# Reading the interface between a minibinder and a HEAT repeat protein

The starting design is a 77-residue minibinder with an acidic N-terminal tail and three helices. It lies against the helices of its target, a HEAT repeat domain-containing protein from a Clostridiaceae bacterium.

Target sequence: MFAVTVQKVEKWAQKKKINKLISKGLSSDNKEVRIAAISALGKCGDESAMHQLIGLLRDPDADIRCAVVEALGTMANPRSLEFVKQAMNNESDEKVREKAKWAVNQIREKIAKIEKE

Starting binder: DDDDDDDDDDDAALRRYLREQFAQVIEMVLDLLRNGEMTPEQYEAFRAAPGPDDPLYIWYRQELDQAVERVLRRLAQ

Predicted structure:
């Protein structure tokens, strides 16, 4: 038996194994592994990844919440906007709140770009 | 060989974890709707996207639809 490592997460990210990033990376007990998976999903995730990241917006660990808002901002899926806005408005950690504000702006910019197409 | 990590998708404990994460998303949607931070129109835009062909995701979407319908009915009273 072996545990999920950051190295496996990096391999899955390079191969765009989104299902593995979700099912094995996000569920890891290892914080570094979780953050690596969160970051990877922001860059290459799909609709299901977005929903999983949204579910982590209320994680008790501020470092995880910060990684999640950053990933959602990087992904910039318009359908996540209201969730990131709520996270920004309800967040007690100032660094996470500032990252959430950045993420809201990224998503708004993506929406504006889509509307011009 | 190099796809042995791909064959672990039916772990019951992992599926329970993922189900709980989707339940968190459902509660967040309900909170947004109850608090007026998401309109029914914004919910419909959120819901309209197609998702993966995965039984857990399909279950999640069905649970979400049912829960949201109940909340929207109460808000319309």

On the binder's first helix, Val25, Met28, Val29 and Leu32 cover a hydrophobic patch around target Ile54 and Phe83, while Tyr17 hydrogen-bonds to the backbone of target Leu26. Binder Phe46 and Tyr60, from the second and third helices, meet at target His51. The tail reaches target Lys20 and Lys24.

All structures and binding effects here are computed predictions, not measurements. Each candidate is built from and compared with the reference, the best design so far. Residues belong to the binder unless marked as the target's.

## The acidic tail and the hydrophobic patch

What happens with D8Y and D9S in the tail, plus L14F and D31K in the first helix? Predicted affinity falls. Tyr8 gives up the hold that Asp8 has on target Lys24, and the charge reversal at position 31 removes a salt bridge to target Arg58. Phe14 reaches target Leu26 and Ser27, but the pose shifts and Tyr17 loses its hydrogen bond to the target backbone. Any of these losses could contribute.

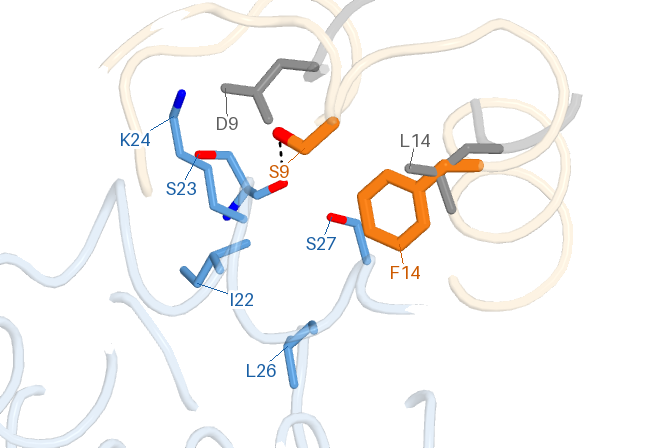
L14F and D9S near target Ser23, Leu26 and Ser27, with the old binder overlaid on the new pose, old side chains in gray, new ones in orange and target residues in blue. Throughout, dashed lines are the polar contacts of just the one model drawn; a bond that most other predictions lack is treated as absent in the text.

How does the binder respond to M28Y with Y60S? Predicted affinity drops sharply, and no reliable pose emerges. In the reference, flexible Met28 fits among target Ile54, Leu57, Arg58 and Phe83, while Tyr60 packs against and hydrogen-bonds to target His51. A rigid tyrosine may fit the first site poorly, and serine is probably too short for the second.

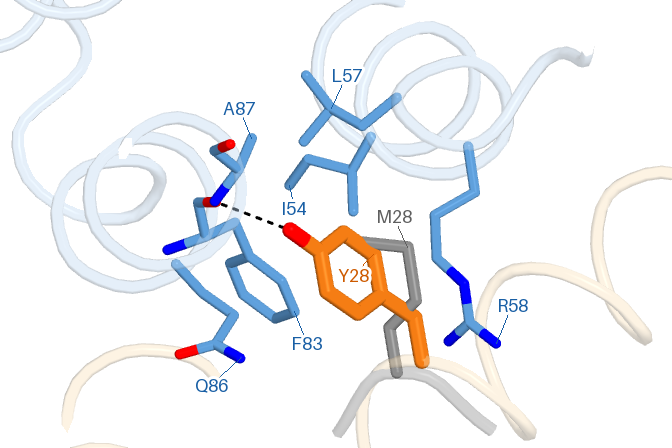
M28Y among target Ile54, Leu57, Arg58 and Phe83.

What about D5I together with M38R, in the loop after the first helix? The predicted effect is strongly negative, leaving the binder's placement uncertain. Met38 normally rests on target Phe83, where a charged group may be unwelcome. Asp5 bonds to target Lys20 through its backbone, though its negative charge could matter as well.

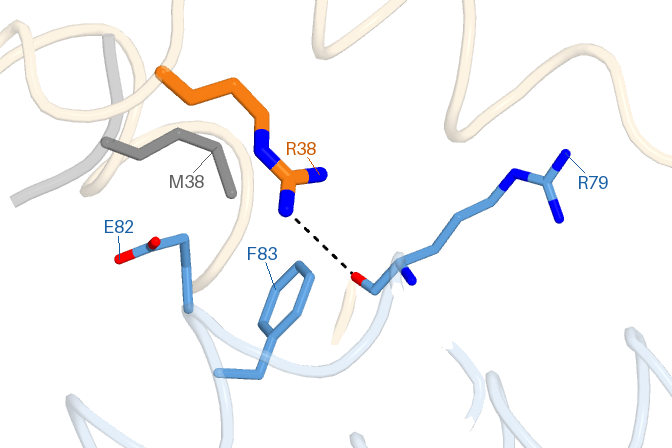
M38R beside target Arg79, Glu82 and Phe83.

## The polar rim and the first helix

Do D6L, L18Q, E37R and Q42S shift the balance? Predicted affinity is about the same, so the reference stays. Hydrogen bonds from Glu37 to target Gln86 and from Gln42 to target Glu82 disappear, while Gln21 gains contact with target Leu56. Such bonds may be worth little because water can replace them.

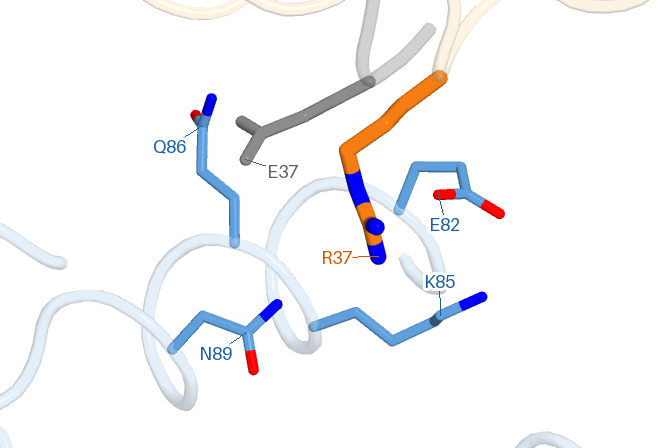
E37R near target Glu82, Gln86 and Asn89.

Where does pairing L18P with Y60T lead? It is predicted to weaken binding greatly, with no dependable pose. Leu18 only grazes target Ile22 and Gln52, but proline lacks the backbone hydrogen that a helix needs and may distort this one. Threonine is also unlikely to match the reach of Tyr60 toward target His51.

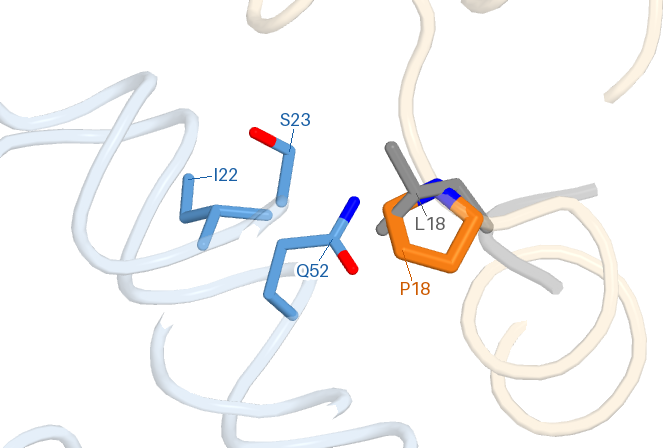
L18P near target Ile22, Ser23 and Gln52.

And if D5T, D6Q, L18D and M38Y arrive together? Predicted affinity decreases steeply, and the complex cannot be modelled with confidence. Asp18 would put a charge near hydrophobic target Ile22, and Tyr38 may be too bulky for the place Met38 occupies on target Phe83. The tail also loses negative charge, so the cause remains open.

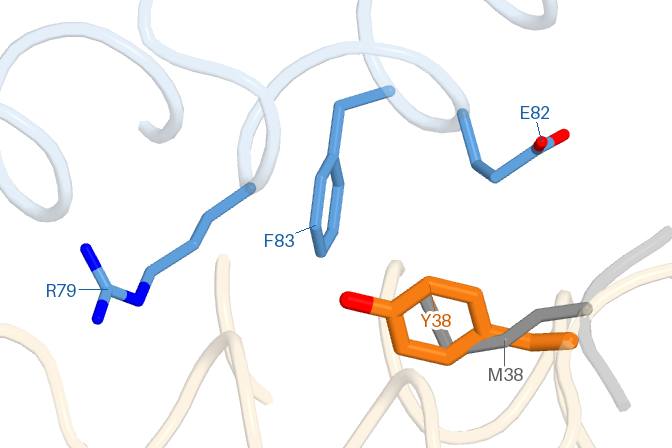
M38Y beside target Arg79, Glu82 and Phe83.

What comes of D9E with A45I, in the second helix? The predicted effect is neutral, and neither is kept. The backbone of Ile45 hydrogen-bonds to target Arg79, which Ala45 only brushes, and Asp5 gains a salt bridge to target Lys20. Glu9 has no lasting partner. The contacts do not explain why these gains bring no benefit.

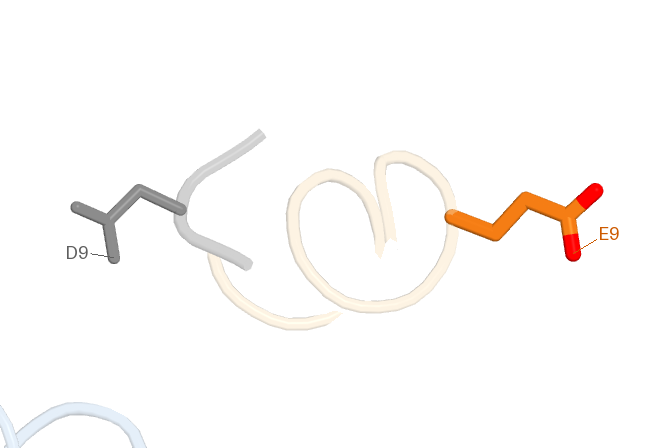
D9E, with the old binder overlaid on the new pose and no target residue near enough to draw.

How does a candidate carrying D5V, D8Q, M28N and V29F fare? The modelled interface deteriorates badly, and no trustworthy pose remains. Short, polar asparagine probably cannot cover the hydrophobic surface under Met28, while phenylalanine may crowd the spot where Val29 meets target Phe83. Removing tail aspartates could also reduce attraction to the target's lysines.

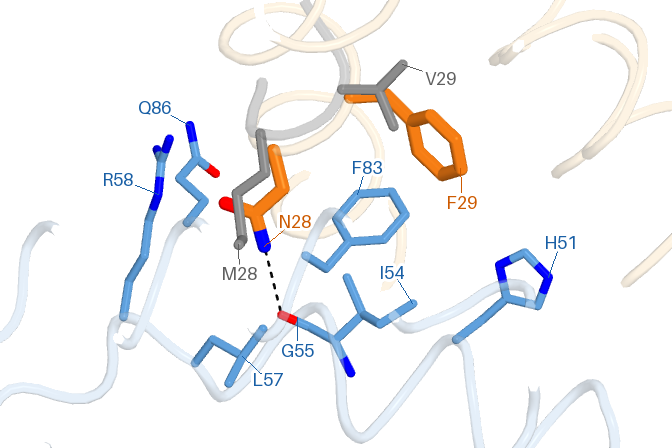
M28N and V29F facing target Ile54, Leu57, Arg58 and Phe83.

What do A13E and Q24N do in the first helix? Predicted affinity rises, and this candidate becomes the reference. Gln24 hardly engages target Gly55, whereas the shorter Asn24 packs against it and hydrogen-bonds to its backbone. Glycine leaves the backbone accessible, which plausibly suits a compact amide. Glu13 makes no steady contact, but an indirect role is possible: elsewhere, Asp8 gains a salt bridge to target Lys24 and Tyr17 a hydrogen bond to target Arg34.

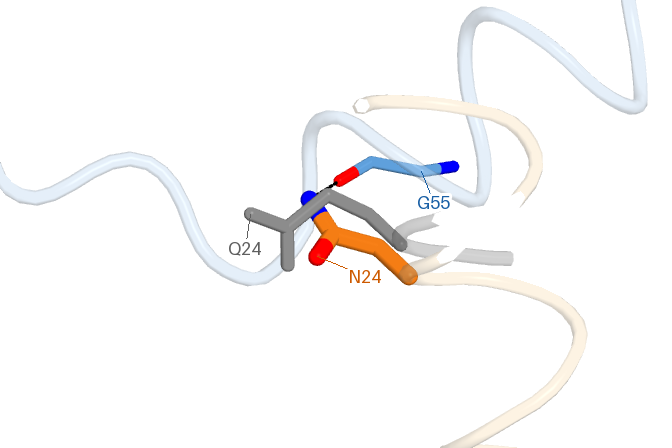
Q24N beside target Gly55.

## Around target His51 and the lysine edge

What follows from adding Q21E, F22N, M28F and Y60L? The set is predicted to weaken binding. Phe28 keeps most of the methionine's neighbours but trades target Ile54 for Gln86. Leu60 has no hydroxyl to offer target His51 and scarcely reaches it. Asn22 bonds to that histidine instead, apparently without making up for the losses, which include the bond from Tyr17 to target Leu26.

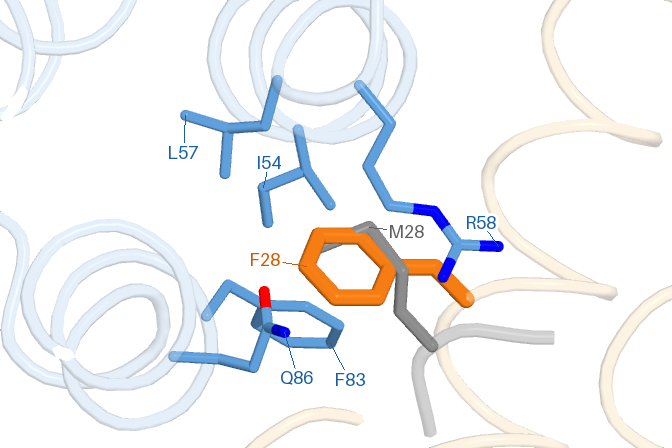
M28F among target Ile54, Leu57, Arg58, Phe83 and Gln86.

How do D1S and A45E compare with the reference? Predicted affinity holds level, and the pair is set aside. Ser1 loses the salt bridge that Asp1 makes with target Lys11, and Asp8 lets go of target Lys24. Glu45, like alanine, only skims target Arg79 despite their opposite charges. Individual salt bridges from a presumably mobile tail seem to count for little.

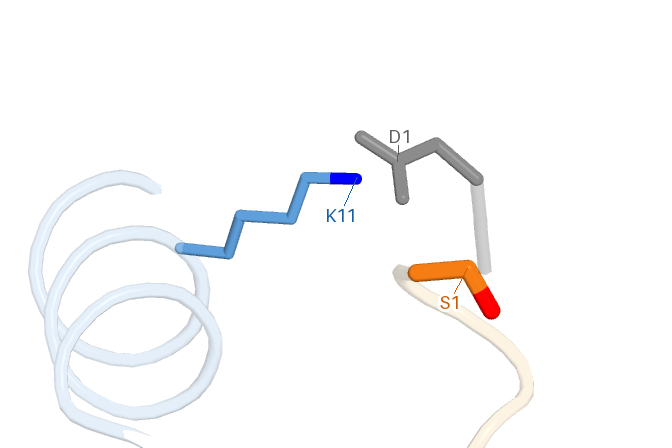
D1S near target Lys11, with the old binder overlaid on the new pose.

What is the effect of D3Q, D4N, E27Q and F46M? Predicted affinity decreases. Met46 still touches target His51 and Phe83 but loses the contact Phe46 has with target Arg79, suggesting that a broad ring fills this space better. Asn4 also loses touch with target Lys20, and the binder sheds negative charge, so F46M cannot take all the blame.

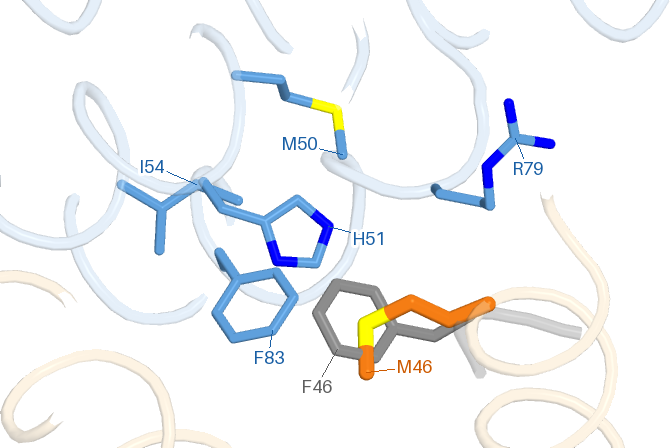
F46M among target Met50, His51, Ile54, Arg79 and Phe83.

Which way do D3E, L18Q, A45E and Y60Q move the design? Predicted affinity falls a long way. Gln60 makes no steady contact, leaving target His51 without its tyrosine partner. Gln18 stays against target Gln52 but loses the backbone bond to it and the packing on target Ile22. Since L18Q and A45E have each appeared in neutral candidates and position 3 has no partner, Y60Q is the likeliest cause.

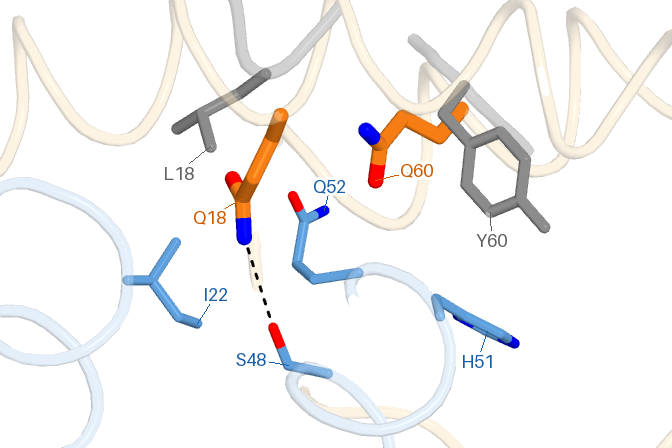
L18Q and Y60Q with target Ile22, Ser48, His51 and Gln52.

What if neighbouring positions both become leucine, through N24L and V25L? The modelled interface deteriorates markedly. The side chain of Leu24 cannot make the hydrogen bond from Asn24 to target Gly55. Leu25 adds target His51 and Phe83 to the valine's contact with target Ile54, yet touching more residues may mean crowding a site that is already filled.

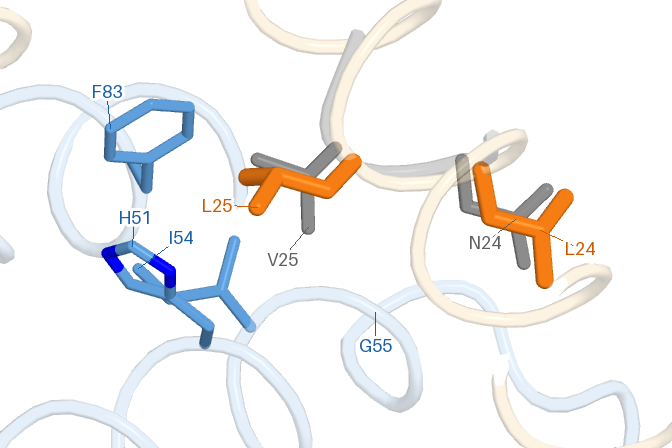
N24L and V25L against target His51, Ile54, Gly55 and Phe83.

## The second helix, the loops and the outer positions

How do D6L and D8S combine with A49S and P50A, at the end of the second helix? They are predicted to strengthen binding, and all four pass into the new reference. Ser49 keeps the alanine's contact with target Glu47 and hydrogen-bonds to target His51 through both backbone and side chain. Phe46 now reaches target Ile54, and Tyr57 bonds to the backbone of target Ser48. Replacing Pro50 may let this region settle, and the gains seem to outweigh the tail's lost salt bridges to target Lys20 and Lys24.

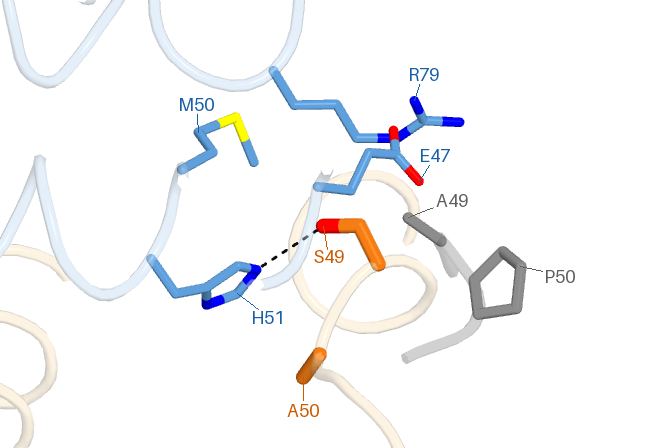
A49S and P50A near target Glu47, Met50, His51 and Arg79.

What do D1S and L18Q bring in this setting? Predicted affinity increases, making this candidate the reference. Ser1 has no steady partner, and Gln18 only brushes target Ile22, on which Leu18 rests, while Phe22 gains contact with target His51. These small changes do not clearly explain the result. Both mutations have appeared in neutral candidates, so their value probably depends on context.

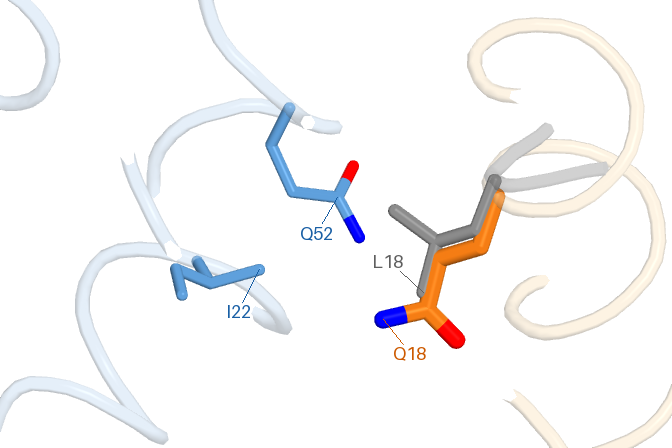
L18Q near target Ile22 and Gln52.

What happens when S8D, E20R, M38L and Y60F are introduced? The predicted effect is large and negative. Phe60 keeps the ring but lacks the hydroxyl, and has only a faint contact with target His51. Leu38 rests on target Glu82 instead of Phe83, and Phe46 loses target Met50 and Ile54. Positions 8 and 20 have no steady partners, so suspicion falls on the two seemingly conservative mutations.

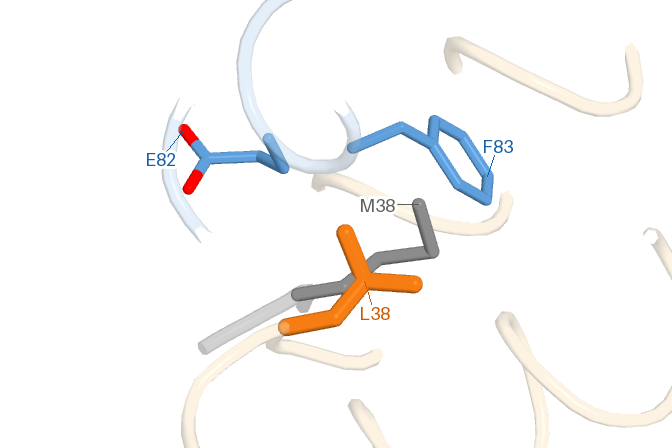
M38L beside target Glu82 and Phe83.

How do L30G in the first helix and Q66R in the third play out? Predicted affinity is essentially unchanged, and the reference stands. Neither position engages the target before or after, which probably explains the tolerance, even though glycine generally makes a helix less stable.

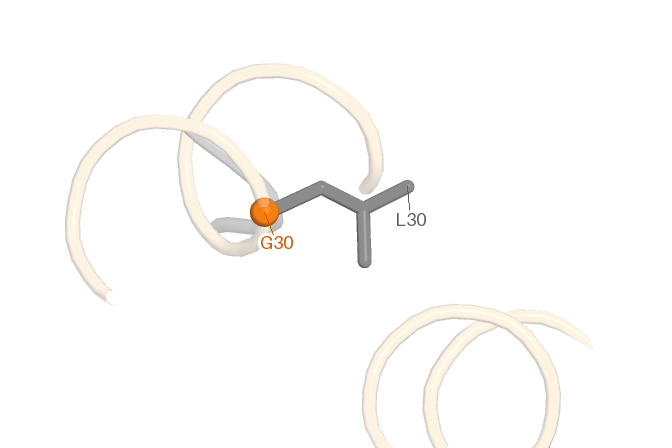
L30G, with no target residue close enough to draw.

## The whole interface

The best design carries D1S, D6L, D8S, A13E, L18Q, Q24N, A49S and P50A. Its predicted affinity is far above that of the starting design, and its interface is modelled with confidence.

Final binder: SDDDDLDSDDDAELRRYQREQFANVIEMVLDLLRNGEMTPEQYEAFRASAGPDDPLYIWYRQELDQAVERVLRRLAQ

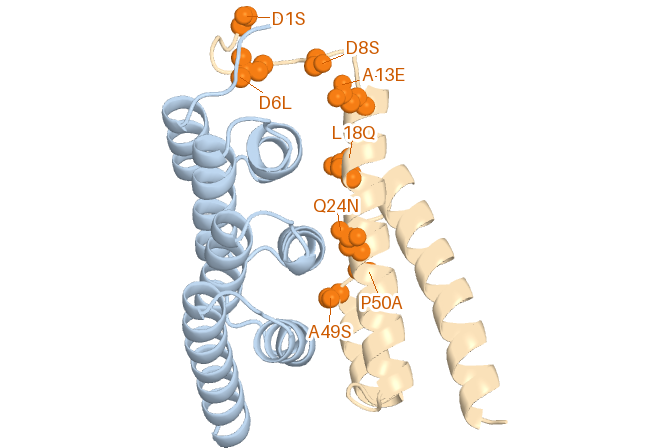
The final complex, with the target in pale blue, the binder in pale orange and side chains that differ from the start as orange spheres.

What does this target want from a binder? Because the mutations come in groups, each preference is an inference. Over the patch formed by target Ile54, Leu57 and Phe83, the predictions favor closely fitted hydrophobic side chains: small valines at 25 and 29, flexible methionines at 28 and 38, leucine at 32 and an aromatic ring at 46.

Around that core, they favor polar groups of suitable reach. Tyr60 and Ser49 hydrogen-bond to target His51, with Phe22 packed alongside. Asn24, Tyr17 and Tyr57 find the target backbone at Gly55, Leu26 and Ser48, respectively, and Asp31 pairs with target Arg58. Several tail salt bridges and rim hydrogen bonds appear dispensable, although every candidate lacking Asp5 fares poorly, always with a core mutation alongside.

The predictions argue most consistently against replacing Tyr60, even with phenylalanine, or either core methionine. They also favor avoiding extra bulk at 25 and 29, a nonpolar residue at 24, a positive charge at 31 and proline within the first helix.